# Mutating a minibinder against a HicB family antitoxin

The target is the type II toxin-antitoxin system HicB family antitoxin from Negativicoccus succinicivorans.

Target sequence: MNKRYPAIFTKEGSGKYAVSFPDLDGCYTCGNSPNEAMENAAEASGLFLVSALEDGETVPEPSKLEDITCDENEIVAYVVADINDTQDLRNKT

Starting binder sequence: SLIVYFMRLKRGMSKEDILLLLAAAREAFKELSEESAKKAEEVYEEVRKSDSDNLADKVAEKIKKKFGDNVEVEVTEDHIDFTFRID

Co-folded model of the target and the binder:
């Protein structure tokens, strides 16, 4: 089952974004366009959660988007963490 | 089977920031309703092609037109909030 986590997208100019997750400590990525940043964020968060589950941990509870404080250069949006597709790819190797 | 999706559009967001928000909605809707995901993609492309200023209000108008009763739009001085109800 896929969960949604709020992510902070920090604008780095020319459509580039750095991505961090308040609820997923150590989960970072980036992208050179809005679509790329979103795709990479879904992949990075999915890998983070698969790794946690493989270690016997539970997935973190997502924060509410409206509770996330952001600055002028930051955008908050939900990212769907794709656990099922990530596990499928790893299992097929 | 009814999913509620919240999106906040701050006034003054660039076109690229707005495209990011629309991409997020599209991805969230894909696993719930192919129709809703297509609507989000259509708005994305309309915004991408737009040369307009005052883009926040125009995007809100486009979203309300596409989603009709499946979206509630709340306008404040600083931002526009969207609550989508996707089934």
């Amino acid at each position: 089952m896929n969960k949604r986590y709020p992510a902070i997208f920090t604008k780095e100019g020319s459509g580039k974004y750095a991505v961090s997750f308040p609820d997923l400590d150590g989960c970072y990525t980036c992208g050179n366009s809005p679509n790329e940043a979103m795709e990479n964020a879904a992949e990075a968060s999915g890998l983070f959660l698969v790794s946690a589950l493989e270690d016997g941990e539970t997935v973190p509870e997502p924060s509410k988007l409206e509770d996330i404080t952001c600055d002028e250069n930051e955008i908050v949006a939900y990212v769907v963490a794709d656990i099922n597709d990530t596990q499928d790819l790893r299992n097929k190797t | 089977s009814l999913i509620v999706y919240f999106m906040r559009l701050k006034r003054g967001m660039s076109k690229e920031d707005i495209l990011l928000l629309l991409a997020a909605a599209r991805e969230a809707f894909k696993e719930l309703s192919e129709e809703s995901a297509k609507k989000a993609e259509e708005v994305y492309e309309e915004v991408r092609k737009s040369d307009s200023d005052n883009l926040a209000d125009k995007v809100a108008e486009k979203i309300k037109k596409k989603f009709g009763d499946n979206v509630e739009v709340e306008v404040t001085e600083d931002h526009i909030d969207f609550t989508f109800r996707i089934d």

All structures and effects described here come from comparing computed predictions, and none has been measured.

Mutant 1. M13V alters a binder loop residue that rests against target I75. In predicted binding, the variant is impaired relative to the starting design, which remains the current lead. Valine only grazes I75, suggesting that it lacks the reach needed to cover this hydrophobic side chain.

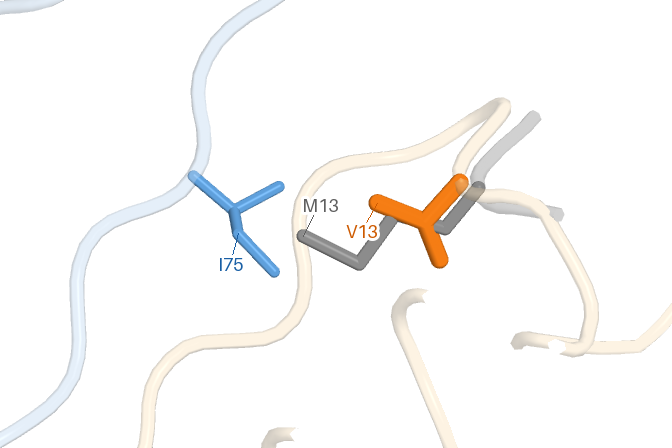
M13V beside target I75, with the old side chain in gray, the new one in orange and target residues in blue. Dashes in these pictures mark polar contacts in a single prediction; the text follows the consensus of the predictions, so the two can differ.

Mutant 2. E16M replaces a glutamate in the binder's first helix that touches target G15 and makes a backbone hydrogen bond with target Y17. The variant is predicted to bind about as strongly as the current lead and is not kept. Methionine preserves these contacts and adds target P34, while binder L20 loses target M38. Gain and loss may cancel, and the negative charge appears dispensable.

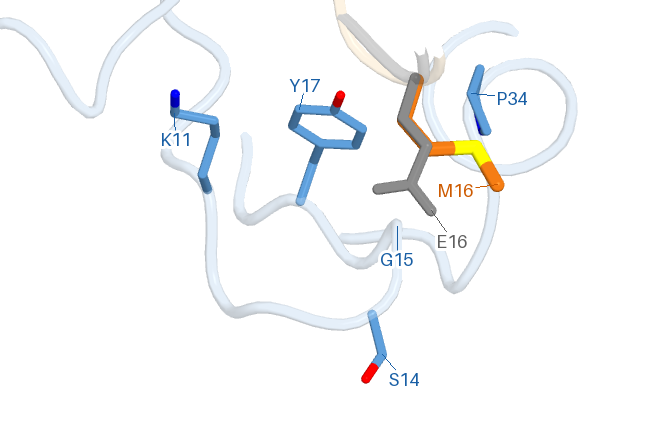
E16M with target K11, S14, G15, Y17 and P34.

Mutant 3. D17Y changes a first-helix aspartate that hydrogen-bonds to target Y17 and lies against target I75. With D17Y introduced, the modelled affinity falls, so aspartate stays. The new tyrosine hydrogen-bonds to the backbone of target K11 and N73 and touches target Y17, N73, E74 and I75. This wider footprint apparently fails to repay the lost hydrogen bonding to target Y17.

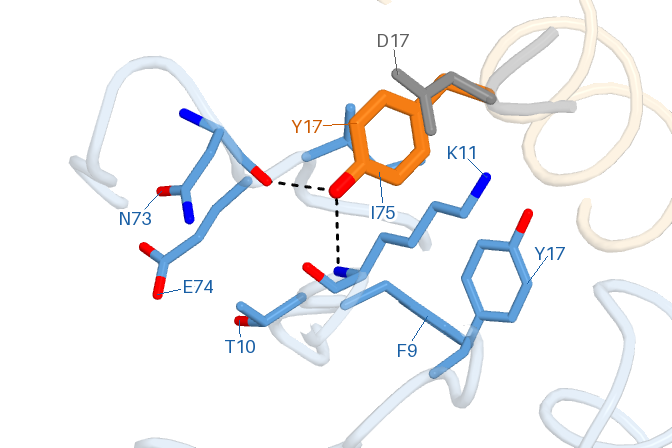
Binder mutation D17Y among target residues including K11, Y17, N73, E74 and I75.

Mutant 4. M7I affects a residue in the binder's first strand that has no lasting contact with the target. Judged against the current lead, the variant's predicted hold is looser, and it is set aside. Isoleucine makes no lasting contact either, but its neighbours change. Despite gains elsewhere, binder F6 loses target L65, and binder K10 loses its hydrogen bonds to the backbone of target D71 and E74. The β-branched side chain may shift how the strand sits.

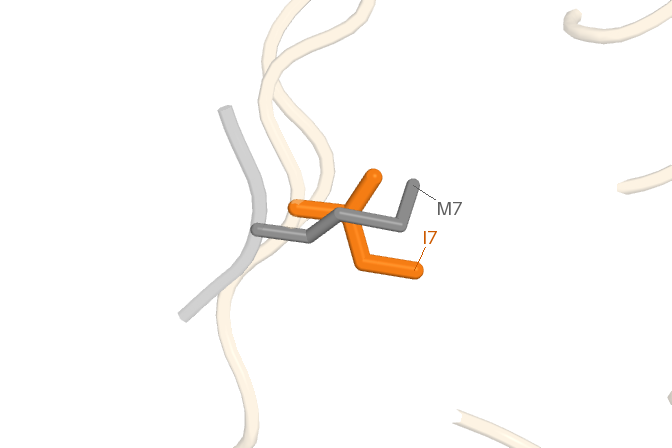
M7I, with no target residue near enough to be drawn.

Mutant 5. A24L enlarges a first-helix alanine that sits against target M38. Under A24L, the computed affinity moves sharply downward, and alanine is retained. The binder can no longer be placed reliably on the target, so no new contacts can be described. A plausible reading is that the helix approaches too closely here to admit leucine.

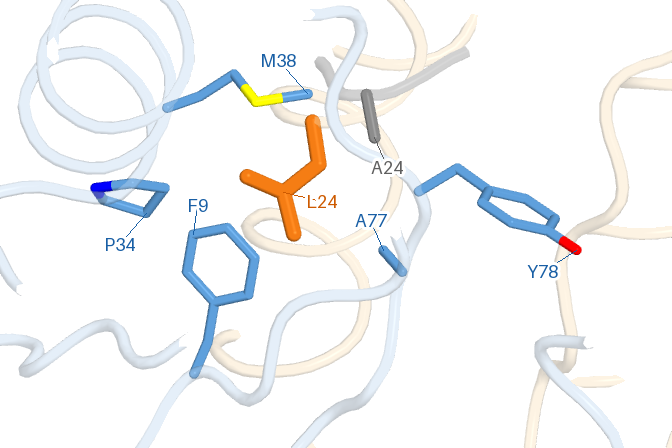
A24L with target F9, P34, M38, A77 and Y78.

Mutant 6. V4I adds a carbon to a first-strand valine that only brushes target R4. In predicted binding, the variant is improved, and it becomes the current lead. Isoleucine touches R4 just as lightly, so the contacts do not explain the gain.

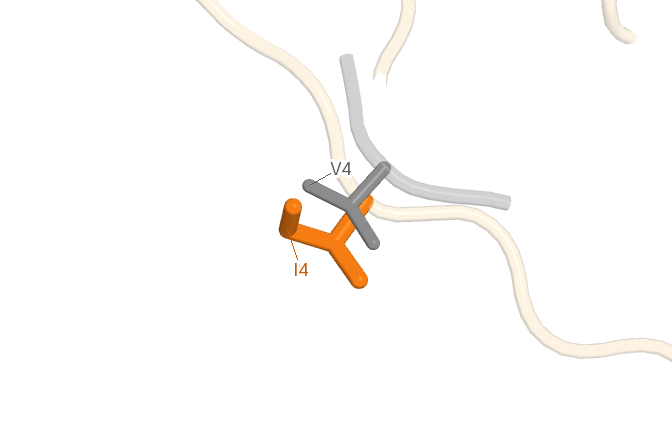
V4I, with no target residue within drawing range.

Mutant 7. F6E puts a charge in place of a first-strand phenylalanine that leans on target L65 and E66. The variant is expected to bind far less strongly and is discarded. Glutamate leaves these partners and merely skims target R4 and Y78, while binder K10 loses its bonds to the target backbone. A carboxylate is probably ill suited to a site formed by a leucine and another glutamate.

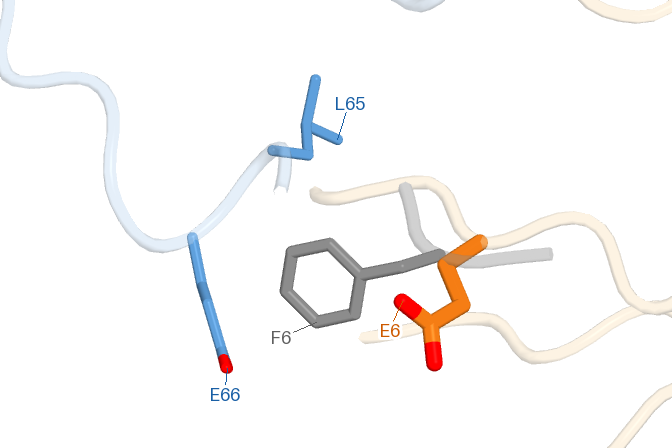
F6E with target L65 and E66.

Mutant 8. F6L exchanges the same ring, which covers target L65 and E66, for a smaller hydrophobic group. With leucine introduced, the predicted affinity falls, and phenylalanine stays. Leucine finds no stable partner, binder Y5 loses target Y78, and binder K10 again releases target D71 and E74. Hydrophobicity alone seems insufficient, and the ring's size and shape may help seat the whole strand.

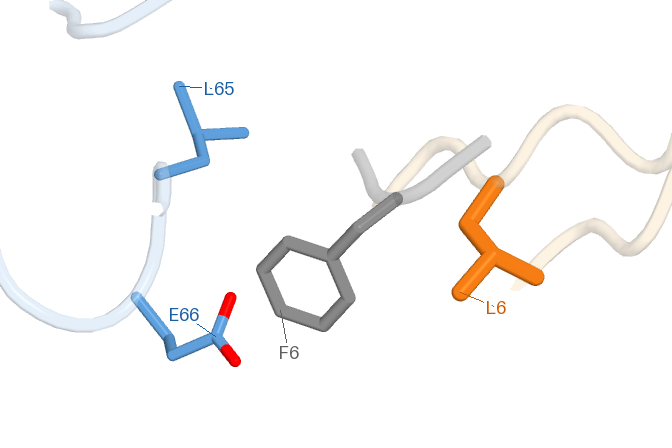
F6L with target L65 and E66.

Mutant 9. E31Q neutralizes a first-helix glutamate that hydrogen-bonds to target N2. Compared with the current lead, the variant has a looser modelled hold and is dropped. Glutamine keeps the hydrogen bond and adds contact with target V80, so the contacts offer no clear cause. The negative charge may itself be useful.

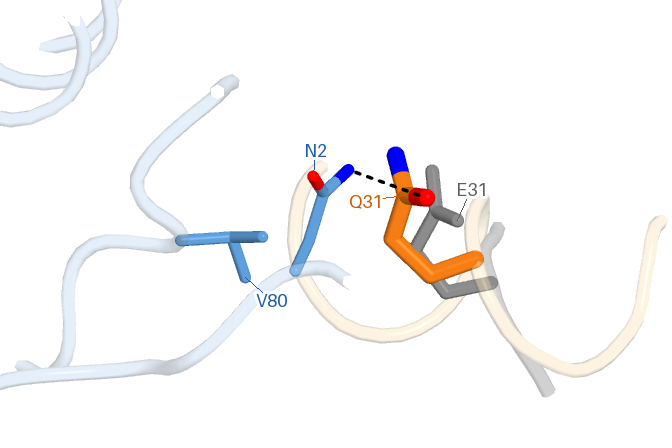
E31Q with target N2 and V80.

Mutant 10. L19Y+A28F places aromatic rings on the binder's first helix, where L19 meets target P34 and A28 lightly touches target R4 and V80. Under this pair, the computed affinity moves downward, and neither mutation is kept. Tyrosine still meets P34, and phenylalanine makes fuller contact with R4 and V80. The extra bulk may fit poorly, but the cost cannot be assigned to either ring.

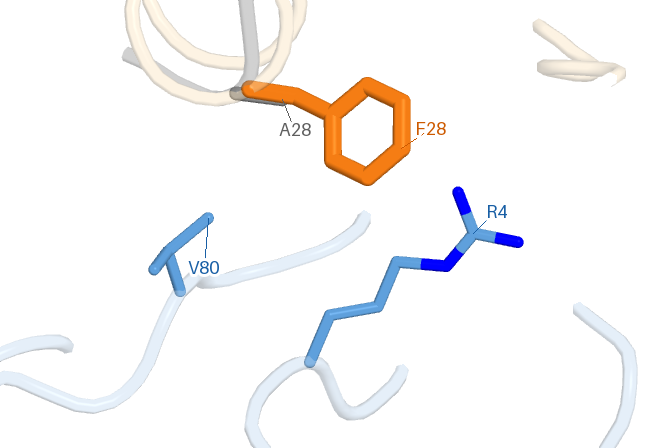
A28F with target R4 and V80.

Mutant 11. A23L+S52E changes a first-helix alanine that just reaches target N35, along with a binder loop serine that has no regular target partner. Predicted binding is improved, and both mutations join V4I in the current lead. Leucine settles against target P34 and N35, although binder A24 loses its close contact with target M38 and binder R26 its hydrogen bond to N35. Binder E52 remains unengaged. Better coverage of the target helix by leucine is a plausible cause, but neither mutation is tested alone.

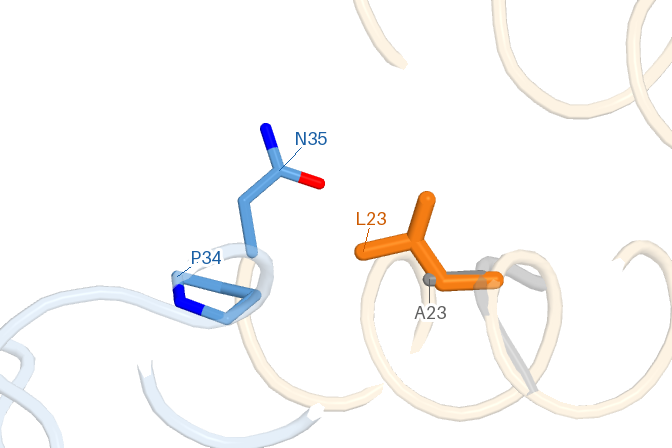
A23L with target P34 and N35.

Mutant 12. E16D+A28Q alters two first-helix residues with only faint contacts in the current lead: binder E16 with target G15, Y17 and P34, and binder A28 with target R4 and V80. The variant is predicted to bind much less strongly and is rejected. Aspartate touches Y17 and P34 and makes a backbone hydrogen bond with Y17, while glutamine lies against R4 and hydrogen-bonds to it. Meanwhile, binder Y5 loses target R4 and Y78, and binder F6 loses target L65. Glutamine may compete with Y5 for R4, though the pairing leaves this uncertain.

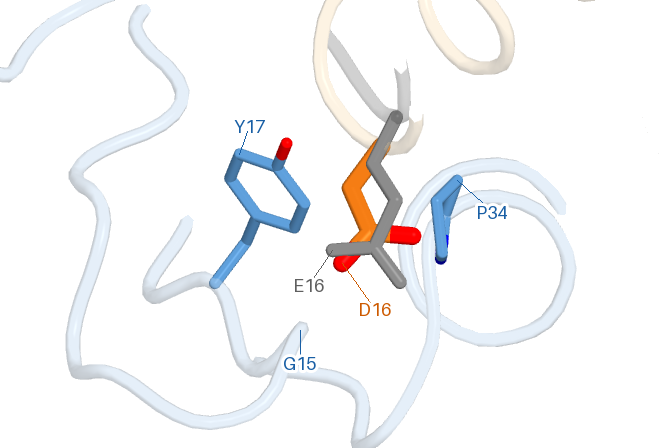
E16D with target G15, Y17 and P34.

Mutant 13. F6K+T76S replaces the ring lying on target L65 and E66, together with a binder loop threonine that has no lasting target contact. With these introduced, the modelled affinity falls, and the current lead stands. Neither new residue engages the target steadily. Binder Y5 loses target R4 and Y78, and binder K10 loses target D71. The resemblance to F6E and F6L points to the missing ring, although T76S may contribute.

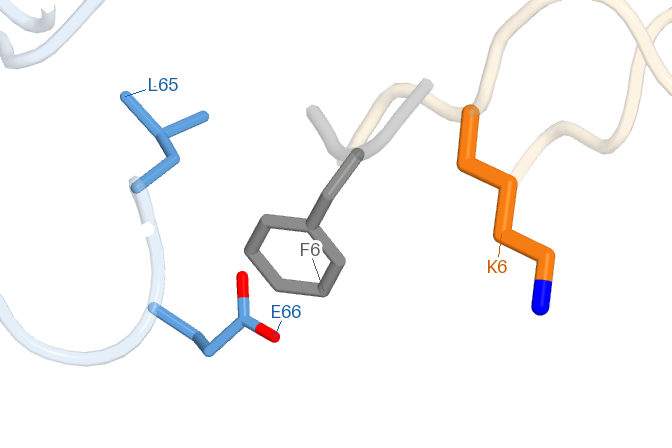
F6K with target L65 and E66.

Mutant 14. A28Q+I86V changes the alanine that grazes target R4 and V80, plus an isoleucine in the binder's third strand with no regular target partner. Judged against the current lead, the predicted hold is far looser, and both mutations are dropped. Glutamine again hydrogen-bonds to R4, and valine stays unengaged. Binder Y5 loses R4, while binder F6 loses target L65 and E66. The recurrence strengthens the suspicion that glutamine here unseats the first strand, without proving it.

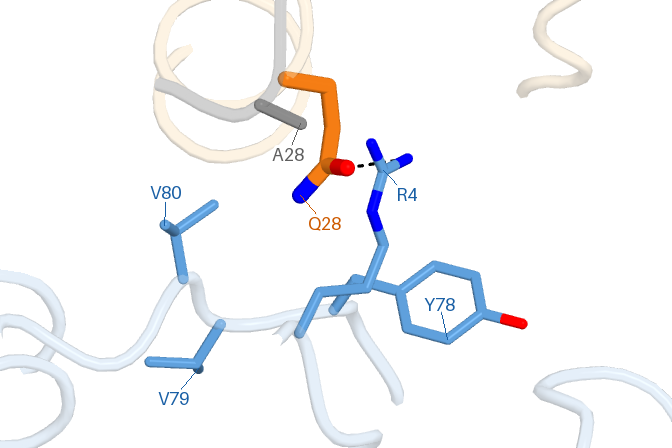
A28Q with target R4, Y78, V79 and V80.

Mutant 15. R8H+E27D shortens a first-strand arginine that brushes target L65 and E66 and a first-helix glutamate that brushes target V80. Under this pair, the expected affinity moves downward, so neither is adopted. Histidine has no stable contact, and aspartate only skims target M38 and V80. Lost reach or weaker attraction to the acidic E66 could matter, but these small contact changes do not settle the cause.

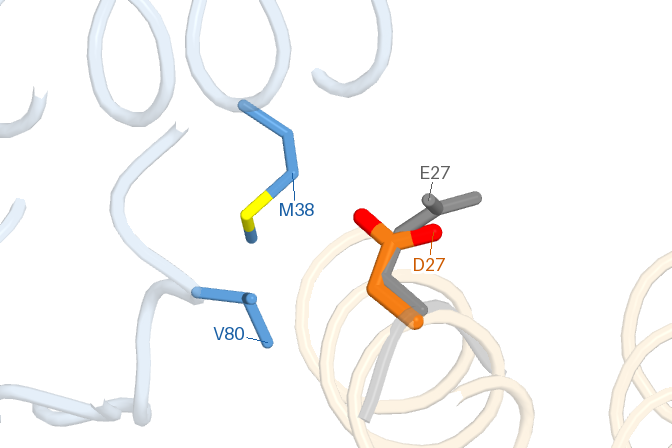
E27D with target M38 and V80.

Mutant 16. Y5P+A24V replaces the first-strand tyrosine resting on target R4 and Y78, and the helix alanine that now lightly touches target M38, A77 and Y78. Predicted binding is severely impaired, and the variant is discarded. No dependable arrangement of the complex emerges. Either mutation could be responsible, since proline removes both the aromatic ring and a backbone NH from the strand, while valine adds bulk where leucine appears not to fit.

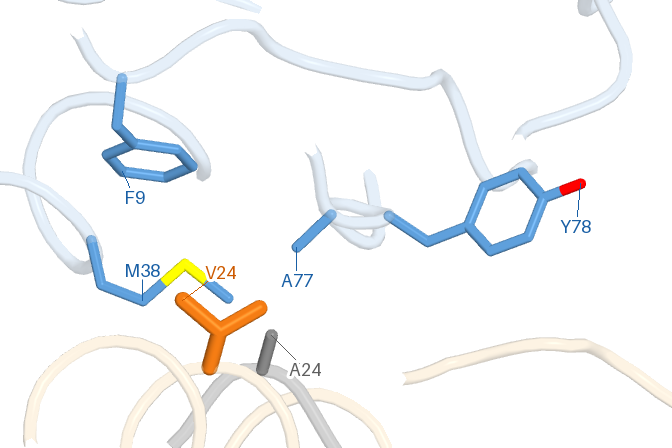
A24V with target F9, M38, A77 and Y78.

Mutant 17. Y5L changes only the tyrosine that contacts target R4 and Y78. The variant is expected to bind far less strongly, so tyrosine stays. Leucine keeps Y78 but loses R4, and a new backbone hydrogen bond between binder I4 and target R4 does not compensate. An aromatic face can pair favorably with both arginine and tyrosine, a role that leucine probably cannot fill.

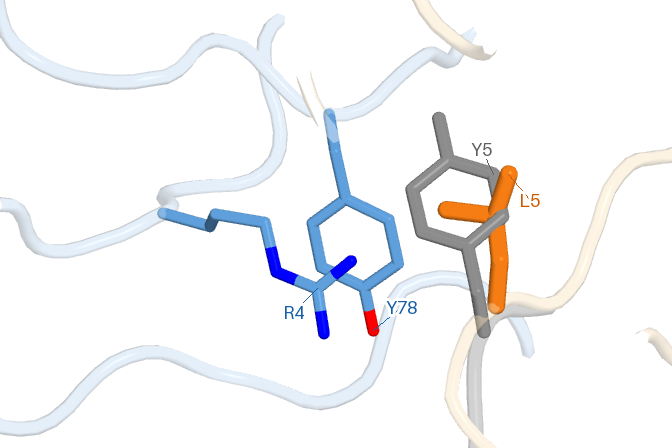
Y5L with target R4 and Y78.

Mutant 18. L23H+E31L replaces the first-helix leucine covering target P34 and N35, and the glutamate that hydrogen-bonds to target N2 and touches target V80. Relative to the current lead, the computed hold is much looser, and neither mutation is retained. Histidine trades P34 and N35 for target M38, while the new leucine touches N2 and V80 without the hydrogen bond. Binder D17 also loses its backbone hydrogen bond with target Y17. A mismatch in polarity at either position may be to blame.

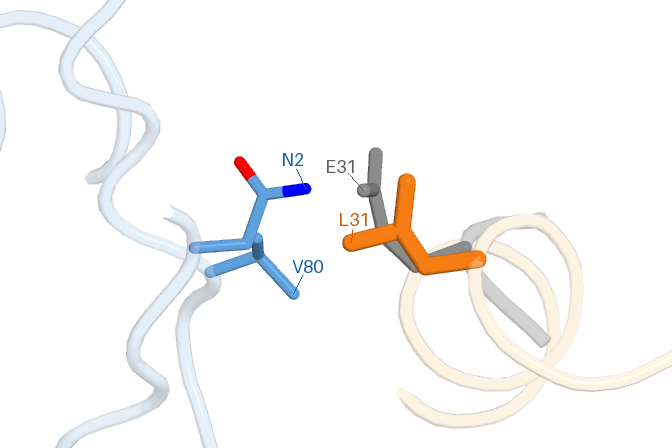
E31L with target N2 and V80.

Mutant 19. E16D+L21V shortens the first-helix glutamate that skims target G15, Y17 and P34, and a leucine in the same helix that rests on target I75. Judged against the current lead, the variant's predicted hold is firmer, and both mutations are kept. Aspartate fits against G15 and P34, whereas valine only grazes I75. Shorter side chains may let the helix settle better, although their separate effects are unknown. E16D is evidently tolerated here, which casts further suspicion on A28Q in mutant 12.

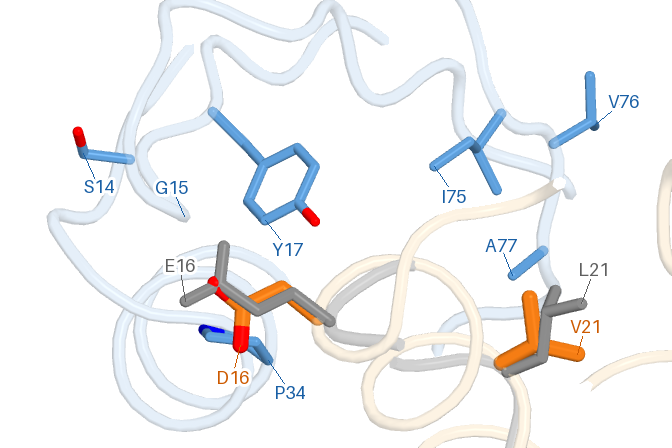
E16D+L21V with target residues including G15, Y17, P34 and I75.

The best design overall carries V4I+E16D+L21V+A23L+S52E. It is predicted to bind far better than the starting design, and its interface is modelled with confidence.

Final binder sequence: SLIIYFMRLKRGMSKDDILLVLLAAREAFKELSEESAKKAEEVYEEVRKSDEDNLADKVAEKIKKKFGDNVEVEVTEDHIDFTFRID

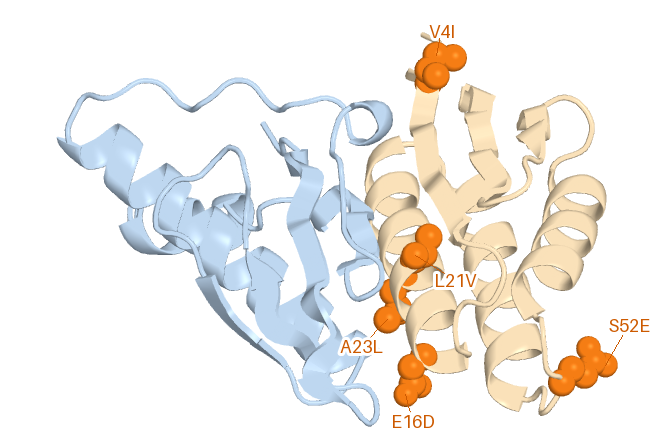
The whole final complex, with the target in pale blue, the binder in pale orange and the side chains that differ from the start as orange spheres.

On the binder's first strand, the predictions favor aromatic side chains: Y5 against target R4 and Y78, and F6 against target L65 and E66. Leucine substitutes for neither. Binder K10 adds hydrogen bonds to the backbone of target D71 and E74. Isoleucine is preferred to valine at binder position 4, and methionine to isoleucine at position 7, despite little direct contact.

Around the first helix, the predictions favor a long hydrophobic residue at binder position 13 to reach target I75, and an aspartate at 17, which in the final complex hydrogen-bonds to target Y17 and forms a salt bridge with target K11. Binder L20 occupies the hydrophobic patch of target F9, Y17, P34, M38 and I75, and binder Y44, from the second helix, hydrogen-bonds to target N35, though neither is tested by mutation. Binder D16 against target G15 and P34, binder L23 against target P34 and N35, and the smaller binder V21 are each supported only as part of a pair. Glutamate is preferred at binder position 31, beside target V80.

The predictions disfavor enlarging binder A24, probably also A28, and shortening binder R8 and E27 together. Above all, they disfavor new contacts that come at the expense of the strand's aromatic residues or the hydrogen bonds of binder K10 and D17.